The target is a bacterial MIP18 family-like domain-containing protein.

Target sequence: MADIEKIKQSLKEVIDPEIGMNVVDLNMIKDIEITNDVVKVKMVLTVPGCPLAAFLKEEVKRKTEEVSEGKKVTVEMLDEKWVPPNF

Starting nanobody (numbered sequentially, not by an antibody scheme): QVQLVESGGGLVQAGGSLRLSCAASGYTDSIRIVGWFRQAPGKEREGVAAMILRYDYPLYADSVKGRFTISRDKGKNTVYLQMDSLKPEDTATYYCAAYRPINLHKLSIQWGQGTQVTVSS

Backbone model:
């Protein structure tokens, strides 16, 4: 049973190495859309052009797949700027 | 364990400039982000500018972009906010904030005492 809360909990295991904190609590995960066949995760990076962008994208995809019950997972990188929590 | 001291506030006429400083001391190696916030009377505290220290990467609120510049002096553990083209609506108490991860799930935010900026017409 895939749901947004299970996906968020799984994504708390993905650590942004630049800040040292998980991507969910850093507010890097902007949206999670679940359809019958697909889970789409929309996210931002803390720094544009981050050299670890591909690594973070793959980690988000992998951790989402672990709890998505065989649905296809896509990860979309948004152009919007990240801001720190409580900004 | 981290102490932040802001300085550089004051009274300035519209169109003028001020430079705020935020000096950090204590357990500073854990700081990952330094932010500047402001609070005007009767309003909520709002973010103004921040720097992600690993890359000296600046972030700005839209209301100050192009007028304010955040920078730092790594040797002095000091972050600056250069405020140019000041407007009366920039009048507020300005706070420095340091973001430190205390574990993989939580950032601690340490605040300074604040420094007053007053921009007269």
């Amino acid at each position: 049973m895939a749901d947004i809360e299970k996906i968020k909990q799984s994504l708390k295991e993905v650590i942004d190495p630049e800040i040292g904190m998980n991507v969910v609590d850093l507010n890097m995960i902007k949206d999670i859309e679940i359809t019958n066949d697909v889970v789409k995760v929309k996210m931002v990076l803390t720094v544009p052009g981050c050299p670890l962008a591909a690594f973070l994208k793959e980690e988000v995809k992998r951790k989402t797949e672990e709890v998505s019950e065989g649905k296809k997972v896509t990860v979309e990188m948004l152009d919007e700027k990240w801001v720190p929590p409580n900004f | 364990q981290v102490q932040l001291v802001e300085s550089g506030g004051g009274l300035v006429q519209a169109g003028g400039s001020l430079r705020l400083s935020c000096a950090a001391s204590g357990y500073t190696d854990s700081i990952r982000i330094v932010g500047w916030f402001r609070q005007a009377p009767g309003k909520e505290r709002e973010g103004v500018a921040a720097m992600i220290l690993r890359y000296d990467y600046p972030l700005y609120a839209d209301s100050v972009k192009g007028r304010f510049t955040i920078s730092r002096d790594k040797g002095k553990n000091t972050v600056y906010l250069q405020m140019d083209s000041l407007k009366p609506e920039d009048t507020a108490t300005y706070y420095c904030a340091a973001y430190r991860p205390i574990n993989l799930h939580k950032l601690s935010i340490q605040w300074g005492q604040g420094t007053q900026v007053t921009v007269s017409s």

All structures and binding effects described here are predicted by computation, not measured in a lab.

## Mutant 1: Arg32Lys + Leu107Glu

Arg32Lys + Leu107Glu is predicted to be deleterious, so the starting design remains the baseline, the best design so far. In CDR1, Lys32 keeps the arginine's contact with target Ile19 and adds Met21. In CDR3, Leu107 rested against target Met21 and Pro85, but Glu107 finds no stable partner, and nearby Leu104 lets go of target Ile15. A charged group plausibly suits that nonpolar surface poorly, though the two mutations cannot be judged separately.

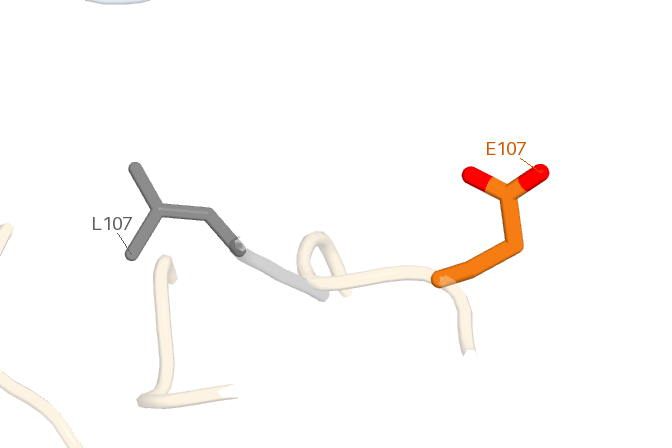
Leu107Glu, with the old binder overlaid on the new pose, the old side chain gray and the new one orange; target residues, blue in these close-ups, are too distant to be drawn here. These views use one predicted model apiece and draw its polar contacts as dashes; the text goes by what most predictions agree on, which may be fewer bonds.

## Mutant 2: Ala50Arg + Tyr55Trp

With Ala50Arg + Tyr55Trp, the nanobody is far less likely to bind, by the model. Both positions are in CDR2, where Ala50 touched target Phe87, and Tyr55 lay against target Val47 and Glu18, hydrogen bonding to the latter. The mutant cannot be placed reliably on the target, so there are no new contacts to read. Both side chains grow, and crowding is one possible cause.

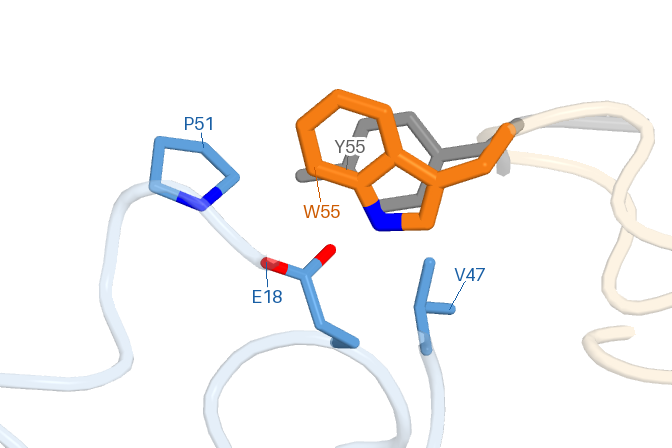
Tyr55Trp with target Glu18, Val47 and Pro51.

## Mutant 3: Leu59Phe

Leu59Phe makes a poorer predicted binder. Leu59, in CDR2, sits against target Trp82 and Pro84, and the phenylalanine keeps both while also reaching Lys81. Over in CDR1, Arg32 gains a hydrogen bond to the backbone of target Ile19, but Ile33 slips off that residue. The rigid ring may shift how the nanobody sits, a reminder that touching more of the target does not guarantee a better fit.

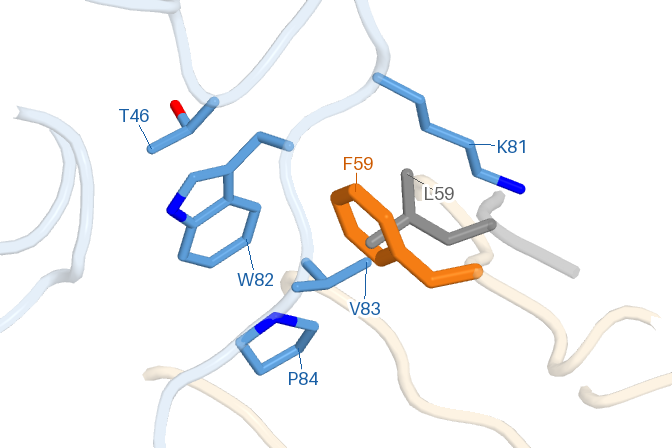
Leu59Phe among target Thr46, Lys81, Trp82, Val83 and Pro84.

## Mutant 4: Ala50Met + Tyr55Asn

The model finds Ala50Met + Tyr55Asn deleterious. Met50 touches target Phe87, as the alanine did. Asn55 preserves the hydrogen bond to target Glu18 and the contact with Val47, but no longer lies against Glu18 as the ring did. The binder's Arg54 gains a salt bridge to that glutamate. Lost packing at 55 or extra bulk at 50 could each account for the decline.

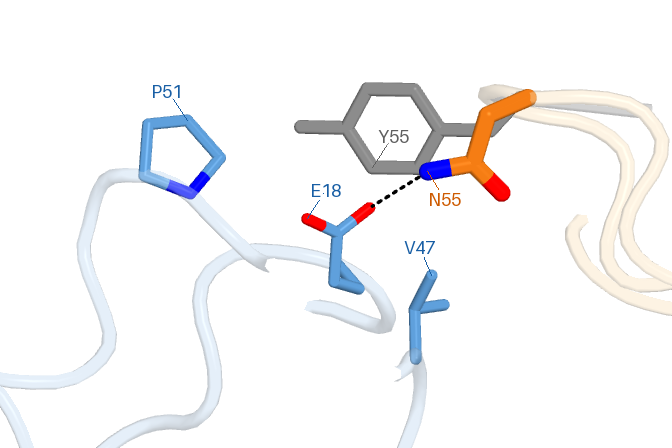
Tyr55Asn beside target Glu18, Val47 and Pro51.

## Mutant 5: Leu107Met

Leu107Met is predicted to be beneficial and becomes the baseline. The leucine touched target Met21 and Pro85. The methionine keeps Met21 and leans on target Asp25, to which its backbone now forms a hydrogen bond. The binder's Ile109 gives up its contact with target Asn86.

Methionine is nonpolar like leucine, but longer and unbranched. That flexibility may let it cover Met21 while the main chain settles within reach of Asp25.

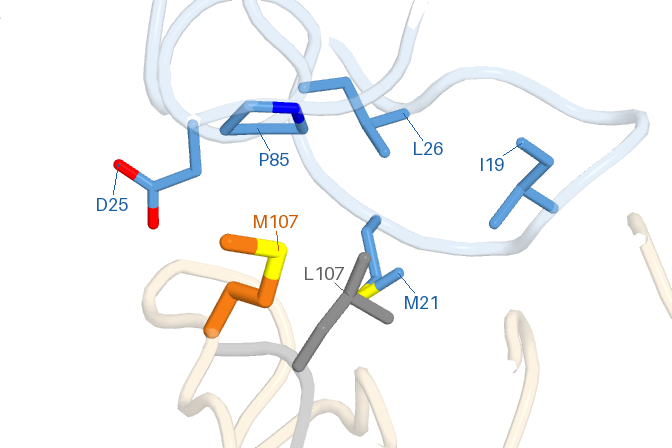
Leu107Met with target Ile19, Met21, Asp25, Leu26 and Pro85.

## Mutant 6: Arg54Tyr + Tyr99Asp

Arg54Tyr + Tyr99Asp yields a much poorer predicted binder. In the baseline, Arg54 hydrogen bonds to the backbone of target Pro17, while Tyr99 in CDR3 lies against target Pro84 and Pro85 and hydrogen bonds to the Pro85 backbone. The mutant docks differently, with Tyr54 on target Ile15 and Asp99 near the like-charged target Glu18. Aromatic rings pack well on proline, so losing Tyr99 may remove an anchor, although Arg54 is lost along with it.

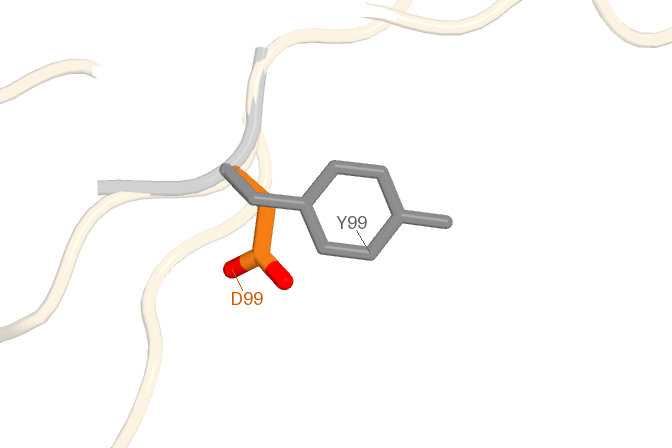
Tyr99Asp, with the old binder overlaid on the new pose and no target residue near enough to draw.

## Mutant 7: Leu104Gly + Lys106Gly

The nanobody carrying Leu104Gly + Lys106Gly is more likely to bind, by the model, and takes over as the baseline. Leu104 only grazed target Lys12, Ile15 and Asn22, and Lys106 only brushed Asn22 and Asp25. The glycines make little contact themselves.

The gains appear elsewhere. His105, between them in CDR3, now packs against target Ile15, while the binder's Arg54 and the backbone of its Tyr60 hydrogen bond to the target's Glu18 backbone and Lys81, respectively. Glycine allows backbone angles that other residues resist, so the pair may help the loop seat His105.

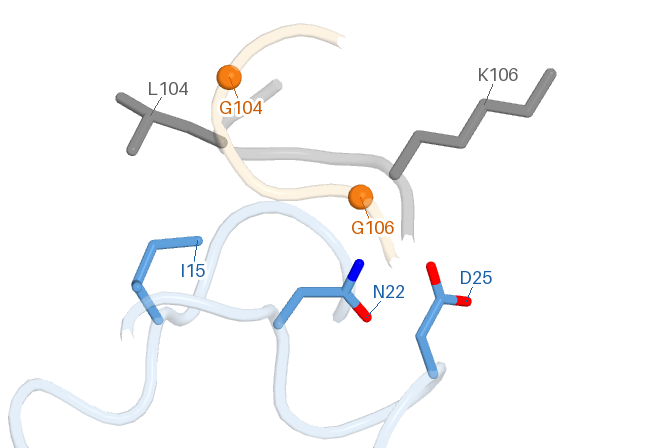
Leu104Gly + Lys106Gly near target Ile15, Asn22 and Asp25.

## Mutant 8: Met107Tyr

Met107Tyr is predicted to be deleterious. The tyrosine covers target Met21, Asp25 and Pro85, as the methionine does in the current baseline, and adds a hydrogen bond to target Asn86. However, its backbone no longer bonds to Asp25, and the binder's Arg32, Arg54 and Tyr60 lose their hydrogen bonds to target Ile19, Glu18 and Lys81. The ring seems to fit only at the cost of disturbing other parts of the interface.

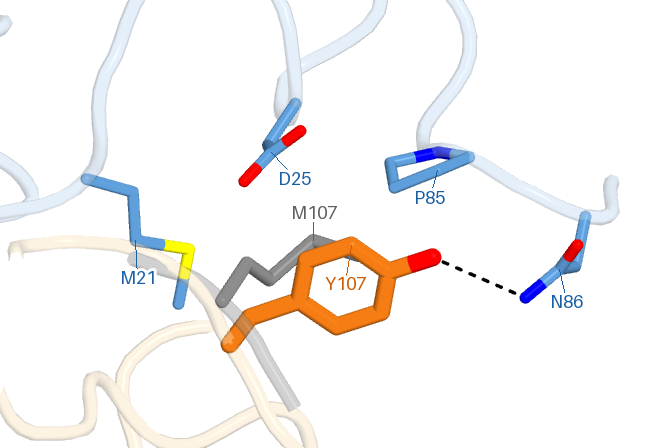
Met107Tyr with target Met21, Asp25, Pro85 and Asn86.

## Mutant 9: Arg32Val + Ile109Thr

Arg32Val + Ile109Thr leaves the nanobody less likely to bind, by the model. Arg32 stretched along target Ile19 and Met21 and hydrogen bonded to the Ile19 backbone, whereas the short valine hardly reaches either residue. At 109, in CDR3, both isoleucine and threonine merely skim target Asn86. The contacts point to the lost arginine as the likelier cause, though neither mutation is tested alone.

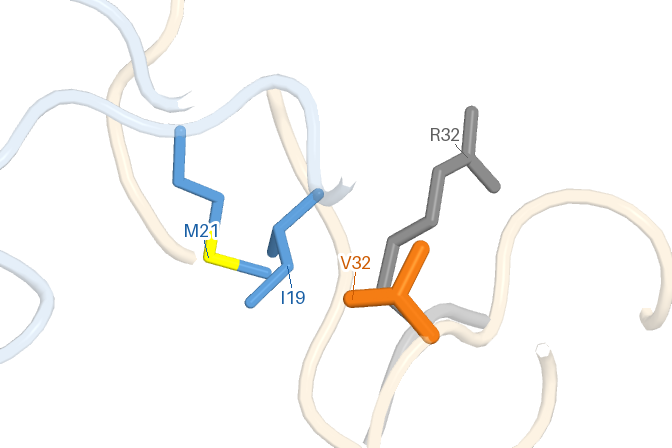
Arg32Val next to target Ile19 and Met21.

## Mutant 10: Tyr57Trp + Arg100Val

Tyr57Trp + Arg100Val comes out about neutral in the prediction, and the baseline stays. In CDR2, tryptophan rests on target Val47 and Pro48 just as tyrosine did, suggesting that either ring can serve. Position 100, in CDR3, has only a glancing contact with target Met21 before and after. The binder's Ile52 and Ile109 pick up target Ile19 and Asn86, while Arg54 loses its hydrogen bond to the target's Glu18 backbone.

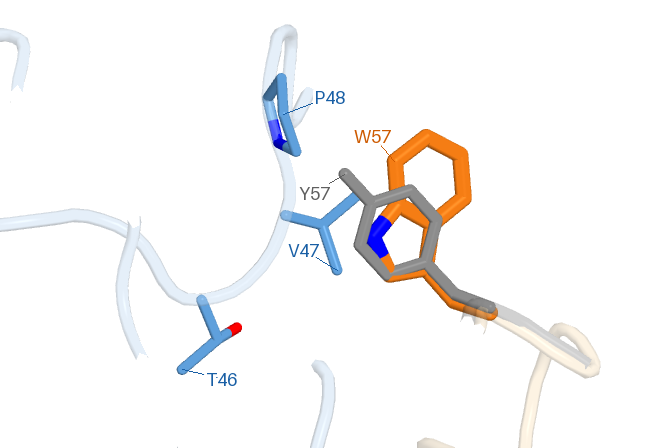
Tyr57Trp with target Thr46, Val47 and Pro48.

## Mutant 11: Leu59Phe + Met107Phe

The model rates Leu59Phe + Met107Phe strongly deleterious. Phe59 touches target Trp82, like the leucine. Phe107 still covers target Met21, Asp25 and Pro85 but, like the earlier tyrosine, lacks the backbone hydrogen bond to Asp25. The binder's Tyr99 also comes away from target Pro84, and Arg54 loses its bond to the Glu18 backbone. A ring at either position was already unfavorable alone, so both mutations probably contribute.

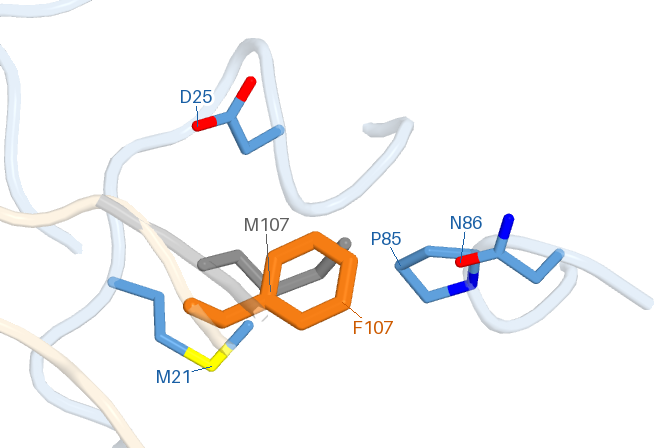
Met107Phe with target Met21, Asp25, Pro85 and Asn86.

## Mutant 12: Tyr55Ile + Pro101Leu

Tyr55Ile + Pro101Leu gives a better predicted binder and is carried forward as the baseline. Ile55 still leans on target Glu18, although it cannot form the tyrosine's hydrogen bond. In CDR3, Leu101 takes over the proline's contact with target Met21. The binder's Ile52 trades target Thr46 for Ile19, and framework Asp62 forms a salt bridge with target Lys81.

Leucine may cover the nonpolar Met21 better, or removing proline may relax the loop. The share of each mutation is unknown, but the hydrogen bond from position 55 appears dispensable.

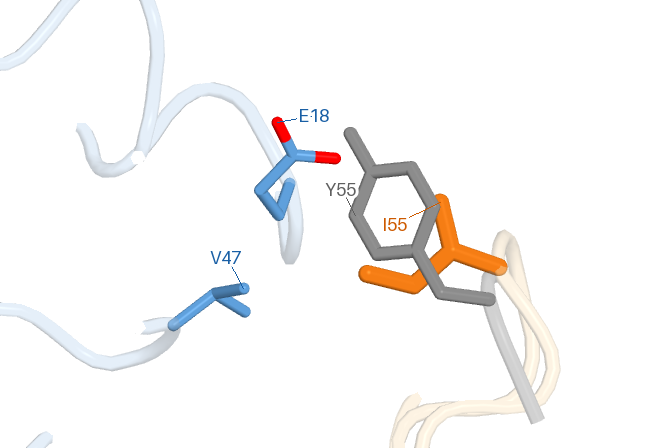
Tyr55Ile beside target Glu18 and Val47.

## Mutant 13: Tyr99Val + Met107His

Tyr99Val + Met107His is far less likely to bind, by the model, which finds no dependable pose for it. Tyr99 and Met107 both rested on target Pro85, with the tyrosine also covering Pro84 and the methionine Met21 and Asp25. Valine is much shorter than tyrosine and cannot replace its side-chain hydrogen bonding, and histidine puts another ring at 107. Either mutation could be responsible.

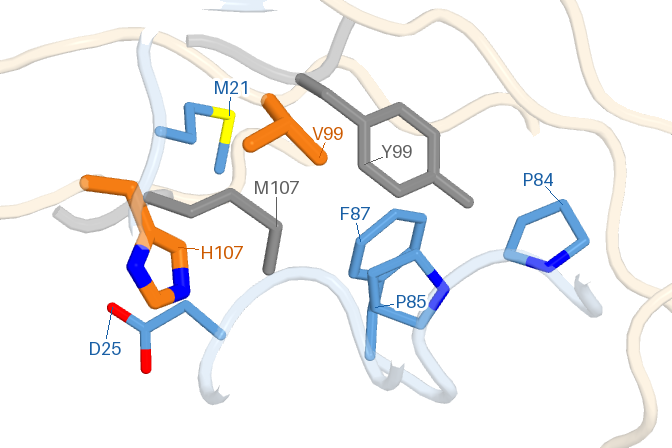
Tyr99Val + Met107His with target Met21, Asp25, Pro84, Pro85 and Phe87.

## Mutant 14: Arg100Leu

Arg100Leu is predicted to be neutral and is not kept. Like arginine and valine before it, leucine only brushes target Met21, so this position seems to matter little. The binder's Tyr60 and Asp62 lose their bonds to target Lys81, and its Lys65 moves near that like charge. The unchanged outcome suggests that these framework contacts carry little weight.

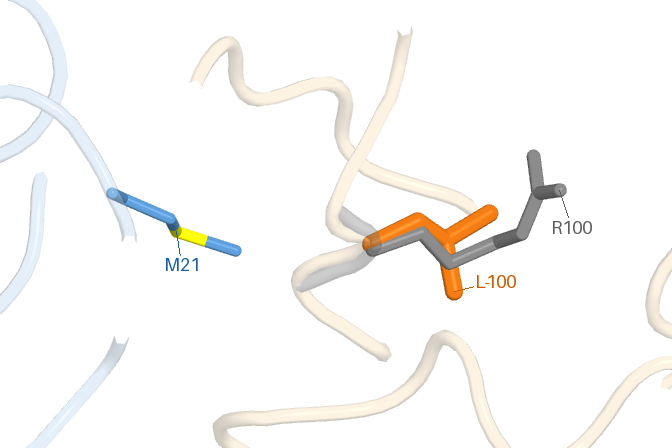
Arg100Leu near target Met21.

## Mutant 15: Ile33His

Ile33His alone makes a far poorer predicted binder. Ile33, in CDR1, nestles against target Ile19 and Trp82, and with histidine there the model cannot settle on a trustworthy complex. A flat, polar ring probably fits badly between these hydrophobic residues, where its nitrogens would lack hydrogen-bond partners.

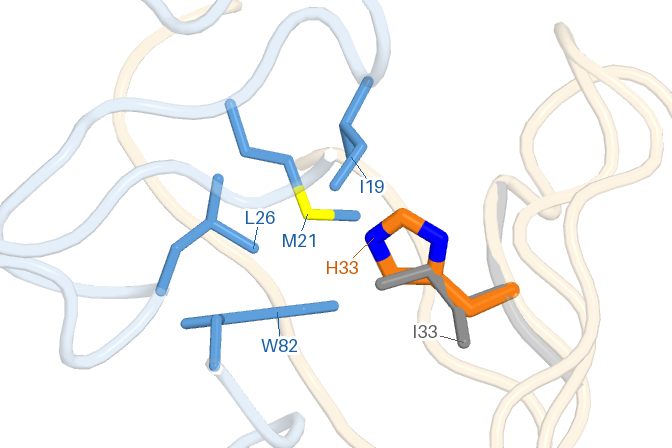
Ile33His overlaid on the earlier design's pose, with target Ile19, Met21, Leu26 and Trp82.

## Mutant 16: Arg54Lys + Ile55Tyr

Predicted binding is essentially unchanged by Arg54Lys + Ile55Tyr, so the baseline stands. Lys54 keeps the arginine's packing and salt bridge with target Glu18, though not its hydrogen bond to the backbone. Tyr55 leans on Glu18 as the isoleucine did, and the salt bridge from binder Asp62 to target Lys81 disappears. That tyrosine can return without evident cost hints that Pro101Leu mattered more in mutant 12, though the change at 54 clouds the comparison.

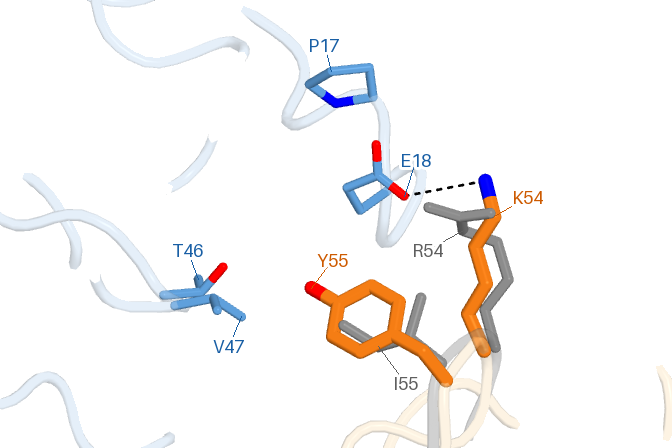
Arg54Lys + Ile55Tyr with target Pro17, Glu18, Thr46 and Val47.

## What the target wants

The best design is mutant 12, which carries Tyr55Ile + Pro101Leu + Leu104Gly + Lys106Gly + Leu107Met. It is a far better predicted binder than the starting nanobody, and its interface is modelled with confidence.

Final sequence: QVQLVESGGGLVQAGGSLRLSCAASGYTDSIRIVGWFRQAPGKEREGVAAMILRIDYPLYADSVKGRFTISRDKGKNTVYLQMDSLKPEDTATYYCAAYRLINGHGMSIQWGQGTQVTVSS

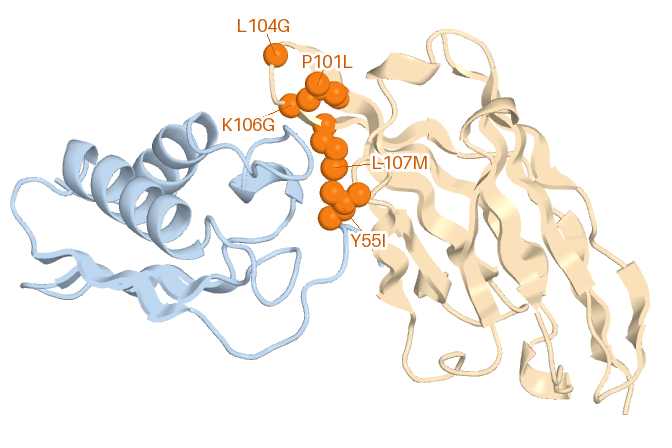
The final complex, with the target pale blue, the binder pale orange and the side chains that differ from the start shown as orange spheres.

The predictions favor a binder that covers the target's nonpolar Ile19, Met21, Trp82, Pro84 and Pro85 with well-fitted side chains. On the nanobody, that means isoleucine at 33 and 52, leucine at 59 and 101, tyrosine at 99 against the two prolines, and a flexible methionine at 107, whose backbone bonds to target Asp25. Glycines at 104 and 106 are favored as a pair, flanking a His105 that contacts target Ile15, Met21 and Asn22.

Around this core, the model prefers to keep the long Arg32 along target Ile19 and the small Ala50 against target Phe87. It accepts arginine or lysine at 54 facing target Glu18, isoleucine or tyrosine at 55, and either tyrosine or tryptophan at 57 over target Val47 and Pro48. Position 100 is tolerant.

The clearest things to avoid, by these predictions, are histidine at 33, phenylalanine at 59 and a ring at 107. Replacing Tyr99, enlarging Ala50, shortening Arg32 and putting a charge at 107 also look risky, although each is seen only alongside another mutation.